# Substitutions in a minibinder against UPF0102 protein SAMN02745180_01910

The target is the UPF0102 protein SAMN02745180_01910, from Bacillota.

Target sequence: MNNNIEKGIIGEEIACKYLMSKDYIILERNYRNKMGEIDIIAKNGELIVFVEVKTRTSTNYGYAYEAVNKKKQTKIINTALCYIKQYNLKNFQFRFDIIEIYLGKENKINHFEDAFV

Starting binder: QPPSIFTESDLRELAEMILNKRFFETVARHIGMTDEDIERVKRSENPPELFAEYLVEYVRRNGLLRLPAQ

The two are predicted to dock like this:
């Protein structure tokens, strides 16, 4: 349990650095309300992206890789609607992304844009 | 603070902010709109207002509509 929490924090930090290297500005980390939570909220120009981070280790690929099921998508979408209204985000496009982080000797990053169907 | 987050006015503003975006269809399906419902909104005389009606009902049904001040 604690090891999984630490891996999640490390994965999120790697995802943030990755996004910044692609000229995203990090707006929020661990945005939470009563409806749910969003790992990263980032901006690139007129686009705001709500990001779910999935972290895997070299010893447990299947454990770190989980599809974002309907229940979790619901929580993320509701939380994003709160964020959009809270900050009155007019004139922006919005997108849901998944970033998979593979922790290992050298970290690997897979970025899935527009990953919610 | 009450658990409800959105007023009806908030939801009308949200509808306008997201309707003309690909994000609209993701949200629409999430709140239970069928493909027919989505097309009806797109072809209505006032798409943001009609979409807002679906948002309000969703928010009300899920207990997220702001209650009167206590």

Every structure and binding outcome here is a prediction, and none has been measured.

## Mutant 1: I5L, L14H and Y58M

In the starting binder, loop residue Ile5 touches the target's Met35 and Cys82. Leu14, on helix 1, lies against target Leu81, Ile84 and Lys85, and Tyr58, on helix 4, hydrogen-bonds to target Asn78.

With all three substituted, the mutant ranks far worse, and the starting sequence remains the working design. The binder cannot be placed reliably on the target. Polar histidine may suit the greasy surface opposite position 14 poorly, but any of the substitutions could be responsible.

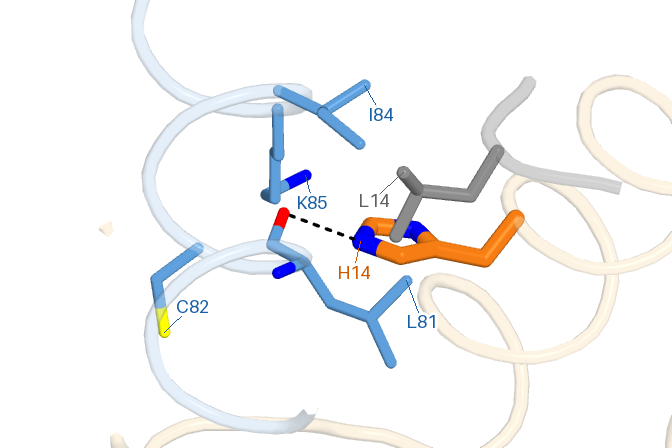
L14H beside target Leu81, Ile84 and Lys85, with the old side chain gray, the new one orange and target residues blue. These views use one predicted model apiece and draw its polar contacts as dashes; the discussion ignores those that don't recur across predictions.

## Mutant 2: F23Y and V27S

The binder's Phe23 sits in a loop against target Ile84, Phe94 and Phe96, while Val27, on helix 2, meets target Leu81.

Computed binding goes down sharply, and the pair is dropped. No dependable model of the complex emerges. Both substitutions bring a hydroxyl to a hydrophobic surface, where it may shed water without finding a hydrogen-bond partner.

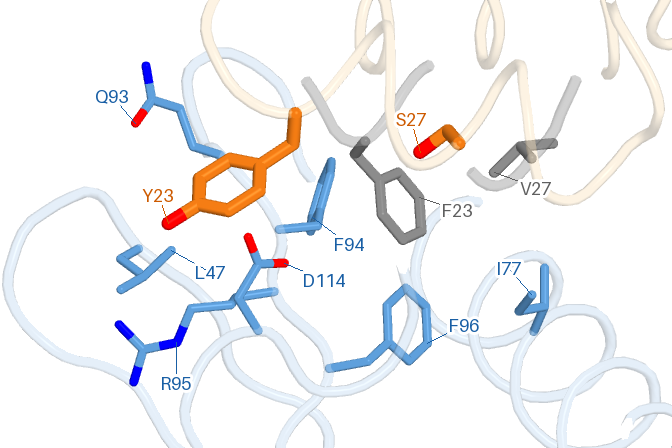
F23Y and V27S with target Ile77, Phe94 and Phe96.

## Mutant 3: D10Q, L14E and M17Q

All three binder positions lie on helix 1. Asp10 forms a salt bridge with target Lys85, Leu14 covers target Leu81, Ile84 and Lys85, and Met17 reaches target Ile84, Lys85, Asn88 and Lys90.

This mutant is far inferior by the score and is set aside. Its position on the target is too uncertain to read contacts from. Burying a charge at position 14 is a plausible cost, though it is not tested alone.

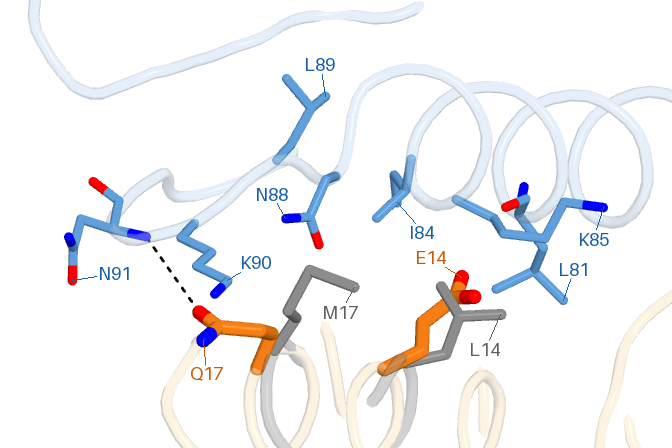
M17Q and L14E with target Leu81, Ile84, Lys85 and Lys90.

## Mutant 4: M17V and K21R

The binder's Met17 stretches across target Ile84, Lys85, Asn88 and Lys90. In the loop after helix 1, Lys21 rests on target Gln93.

The mutant ranks better and becomes the working design. Val17 touches target Lys90 and Phe94, while Arg21 keeps the Gln93 contact and hydrogen-bonds to the target backbone at Lys90 and Phe92. Elsewhere in the binder, Ile18 reaches target Leu81, Thr26 leaves target Phe96, and Arg22 trades a salt bridge with target Asp114 for a backbone hydrogen bond to target Gln93. The loop may fit the target's strand more closely, but neither substitution can take sole credit.

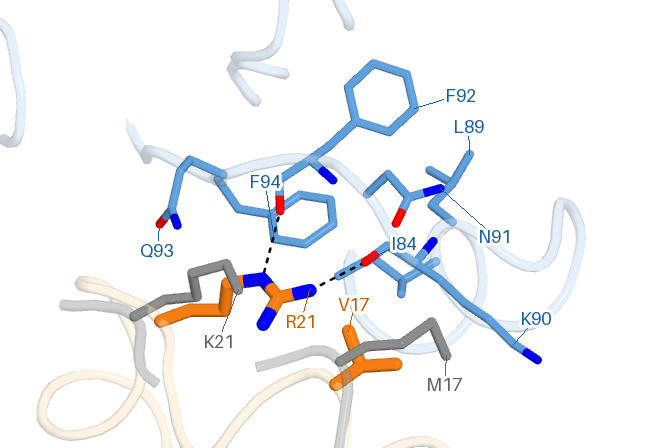
M17V and K21R with target Lys90, Phe92, Gln93 and Phe94.

## Mutant 5: F6Y and H30T

Phe6, in the binder's opening loop, nestles among target Met35, Leu81 and Cys82. His30, on helix 2, touches target Thr74 and Ile77 and hydrogen-bonds to target Asn78.

The pair is predicted to destabilize the complex greatly and is not kept. Tyr6 gives up the hydrophobic contacts, instead bonding to the backbone of target Cys82 and leaning on Lys85. Thr30 loses the Asn78 bond, and binder Ile5 leaves Cys82. The displaced ring and threonine's shorter reach could both contribute.

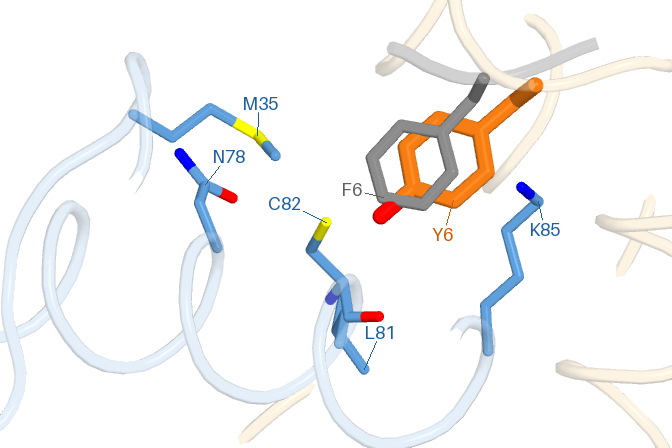
F6Y with target Met35, Leu81, Cys82 and Lys85.

## Mutant 6: S4T

Ser4, in the binder's opening loop, has no consistent contact with the target at this stage.

Computed binding goes down, so serine stays. Threonine finds no partner either, while binder Ile18 loses target Leu81 and binder Arg22 loses its backbone bond to target Gln93. Local contacts do not explain these distant changes.

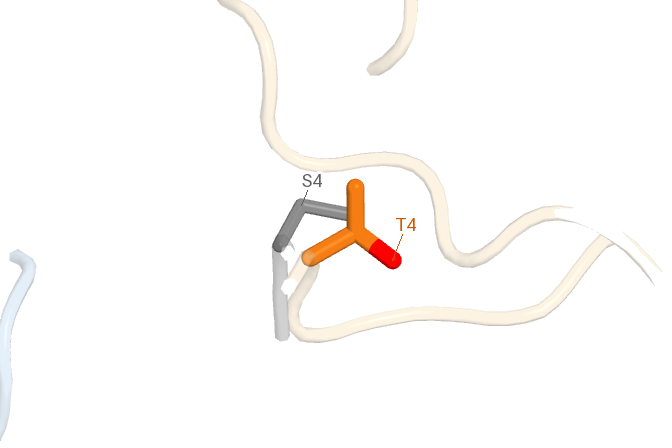
S4T, with no target residue near enough to draw.

## Mutant 7: P48A

The binder's Pro48 lies on helix 4 and makes no lasting contact with the target.

The alanine mutant is inferior by the score and is discarded. Ala48 also stays clear of the target, yet binder Ile18 loses target Leu81 and binder His30 loses its bond to target Asn78. Proline's rigidity may help position the helices, which would affect the interface indirectly.

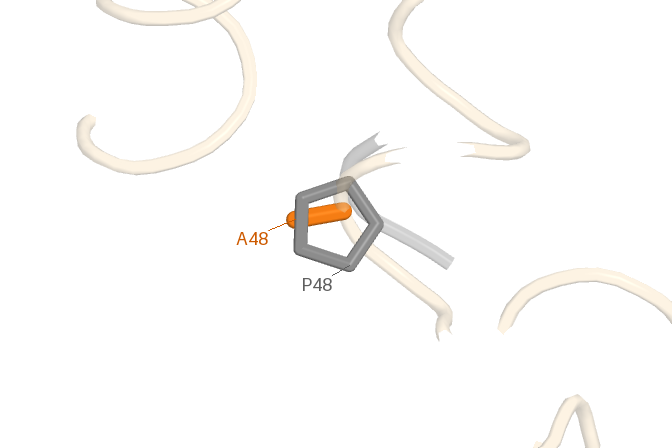
P48A, with no target residue close enough to show.

## Mutant 8: S4T and D10E

The binder's Ser4 has no regular target partner, whereas its Asp10 lies against target Lys85 and forms a salt bridge with it.

The mutant ranks worse, leaving the working design unchanged. Glu10 preserves the bridge, but binder Phe6 loses target Met35 and binder Leu14 loses target Lys85. Since S4T alone is unfavorable in this same background, it may account for the decline.

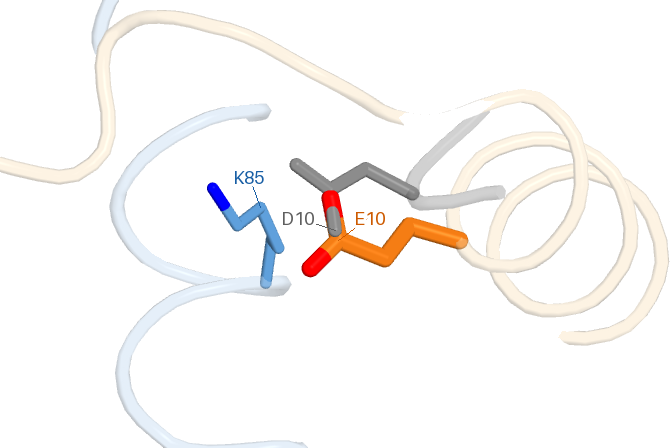
D10E beside target Lys85.

## Mutant 9: D10E and L64M

The substitution of binder Asp10, the partner of target Lys85, now accompanies one at Leu64, which touches target Met35 from the binder's closing loop.

Computed binding is about the same, and the pair is not adopted. Glu10 keeps the salt bridge, and Met64 reaches both Met35 and Asn78 on the target. Binder Ile5 gains a backbone hydrogen bond to Lys85, while binder Phe6 loses Met35. These gains and losses may cancel.

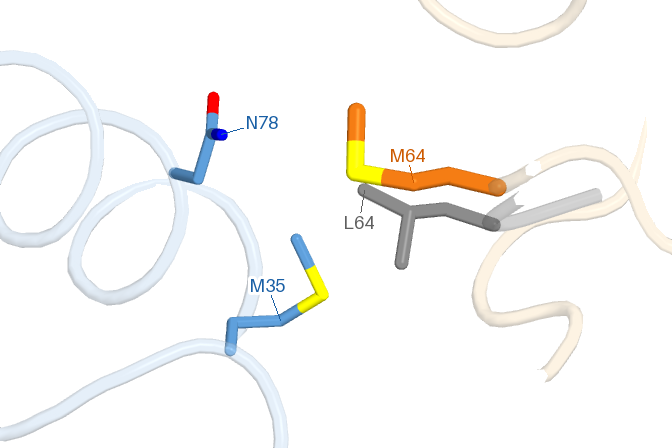
L64M with target Met35 and Asn78.

## Mutant 10: F23I and L64M

The binder's Phe23 contacts target Ile84, Phe94 and Phe96, and its Leu64 contacts target Met35.

Together the substitutions are predicted to stabilize the complex, and both enter the working design. Ile23 retains the two phenylalanines but not Ile84, Met64 adds target Asn78, and binder Arg21 now touches Phe94. Position 23 apparently needs no aromatic ring. The neutral result of mutant 9 points toward F23I as the source of the gain, although D10E could have masked a benefit of L64M there.

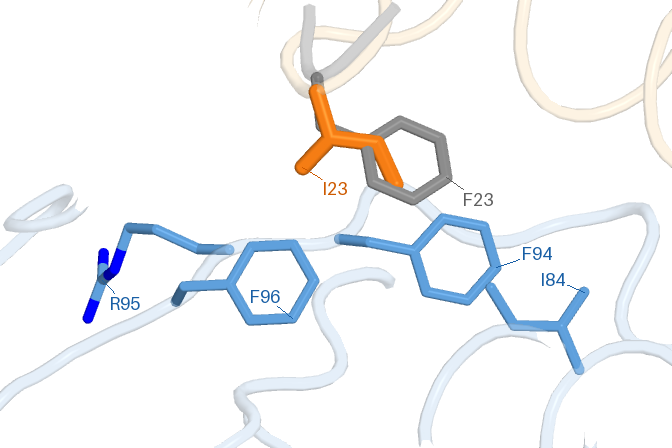
F23I with target Ile84, Phe94 and Phe96.

## Mutant 11: R21S

The binder's Arg21 hydrogen-bonds to the target backbone at Lys90 and Phe92 and lies against target Gln93 and Phe94.

Serine is superior by the score and is carried forward. Of those contacts it keeps only Phe94, but binder Asn20 gains a backbone hydrogen bond to Gln93, and binder Tyr58 settles against target Asn78. A small side chain may let the loop's backbone approach the strand. Arginine's hydrogen bonds may also have repaid little of the cost of fixing a long, flexible chain.

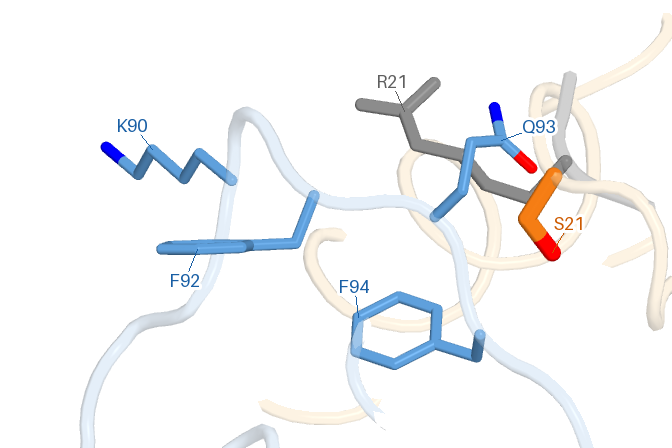
R21S with target Lys90, Phe92, Gln93 and Phe94.

## Mutant 12: S4T and T26V

In the current working design, Ser4 touches target Lys34, and Thr26, on helix 2, touches target Phe116.

The mutant ranks about level, and neither substitution is kept. Thr4 loses Lys34, while Val26 holds Phe116 and adds target Phe96. Better hydrophobic contact at position 26 may offset a cost at position 4.

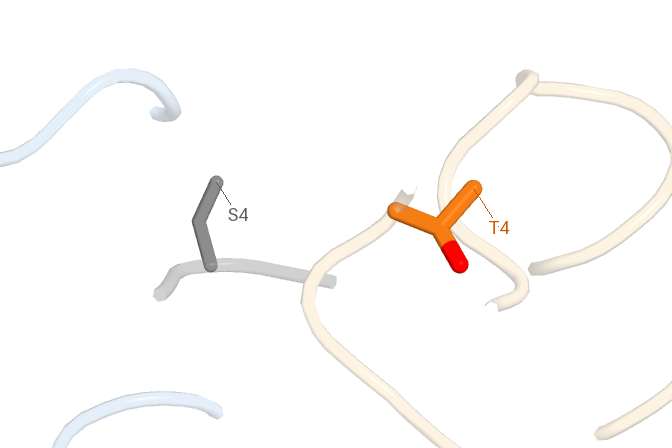
S4T, with the old binder laid onto the new pose and no target residue near enough to draw.

## Mutant 13: S21H and R22H

The binder's Ser21 touches target Phe94. Its neighbor Arg22 rests on target Gln93 and makes a backbone hydrogen bond to it, but sits near the like charge of target Arg95.

Computed binding goes down steeply, and the working design stands. His21 bonds to the backbone of target Phe92 and contacts Gln93 and Phe94, but His22 only grazes the strand. The backbone bonds to Gln93 from binder positions 20 and 22 both disappear, which probably outweighs any relief of charge repulsion.

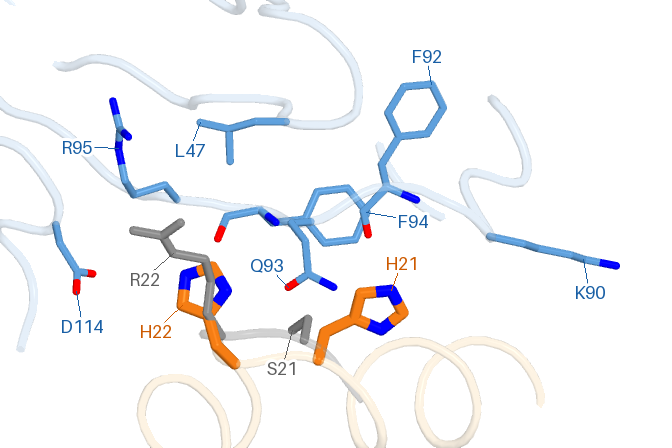
R22H and S21H with target Phe92, Gln93, Phe94 and Arg95.

## Mutant 14: D10N and V27M

The binder's Asp10 pairs with target Lys85, while its Val27 now only brushes target Ile77.

The mutant ranks far worse and is dropped. Asn10 still touches Lys85 but cannot form the salt bridge, and Met27 presses on target Ile77 and Leu81. Binder Ile5 gains Lys85, and binder Ser4 loses target Lys34. Methionine may be too bulky despite its added contacts, or the lost charge may matter.

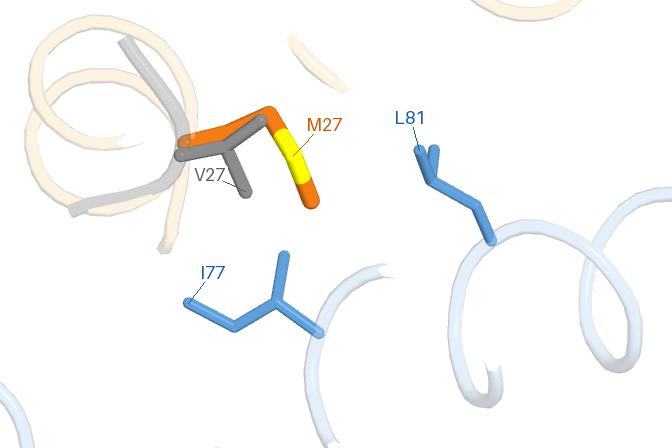
V27M with target Ile77 and Leu81.

## Mutant 15: R22Y and V27A

The binder's Arg22 lies on target Gln93, with a backbone bond to it and target Arg95 nearby. Binder Val27 makes only glancing contact with target Ile77.

By the score this mutant is greatly inferior, and it is not retained. No trustworthy binding arrangement is predicted. Tyrosine may fit the strand poorly, or alanine may leave a gap beside helix 2, but the two effects cannot be separated.

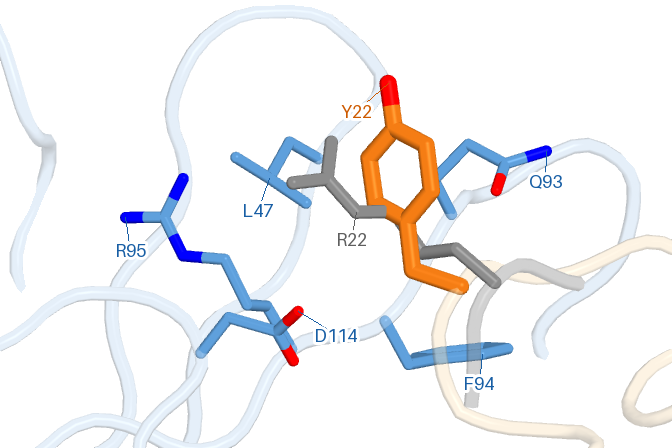
R22Y with target Gln93, Arg95 and Asp114.

## Mutant 16: P2D, I31V and S44A

Pro2, near the binder's N terminus, touches target Gln86. The binder's Ile31, on helix 2, and Ser44, in a loop, have no persistent target contacts.

Computed binding goes up, and all three substitutions join the working design. Asp2 forms a salt bridge with target Lys34, and binder Asp2, Pro3 and Ile5 make backbone hydrogen bonds to target Lys85. Binder Thr26 regains target Phe96, while Asp10 loses its salt bridge and Met64 leaves target Asn78. Anchoring of the opening loop is the likeliest explanation, though Val31 and Ala44, still off the interface, could help indirectly.

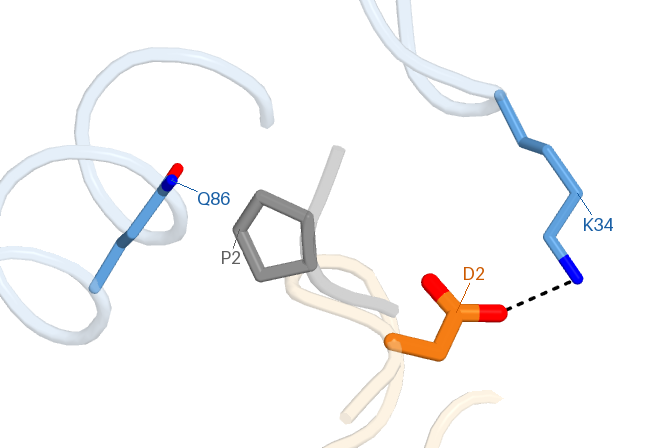
P2D with target Lys34 and Gln86.

## The final design

The best design is mutant 16, which carries P2D, M17V, K21S (by way of arginine), F23I, I31V, S44A and L64M. It ranks far better than the start, and its interface is predicted with confidence.

Final binder: QDPSIFTESDLRELAEVILNSRIFETVARHVGMTDEDIERVKRAENPPELFAEYLVEYVRRNGMLRLPAQ

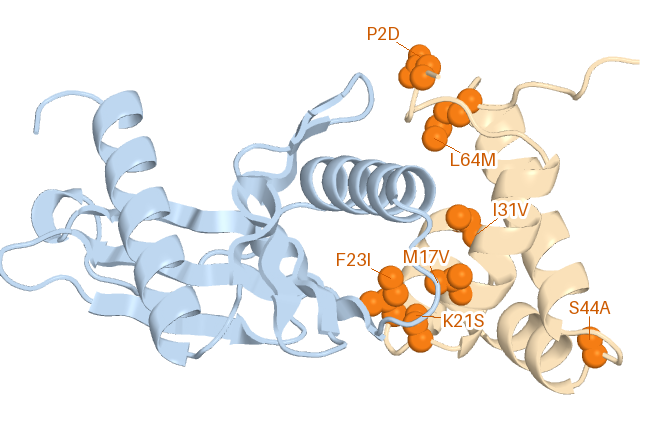
The final complex, with the target pale blue, the binder pale orange and side chains that differ from the start as orange spheres.

## What this target wants from a binder

The predictions favor nonpolar side chains over the target's hydrophobic helix face and strand. Binder Phe6, Leu14, Ile18 and Val27 cover target Leu81, Cys82 and Ile84, while binder Val17 and Ile23 cover target Phe94 and Phe96. Beside this core, binder His30 and Tyr58 hydrogen-bond to target Asn78, and binder Met64 touches target Met35.

At the edges, the models favor backbone hydrogen bonds. A small serine at binder position 21 accompanies bonds from Asn20 and Arg22 to target Gln93. An acidic residue at position 2 pairs with target Lys34 while the opening loop bonds to target Lys85.

The predictions argue against polar or charged groups at binder positions 6, 14 and 23, and against replacing Arg22, Val27 or His30 or removing the charge at position 10, although all this evidence comes from combined substitutions. Single substitutions support keeping Ser4 and Pro48, even when they do not touch the target.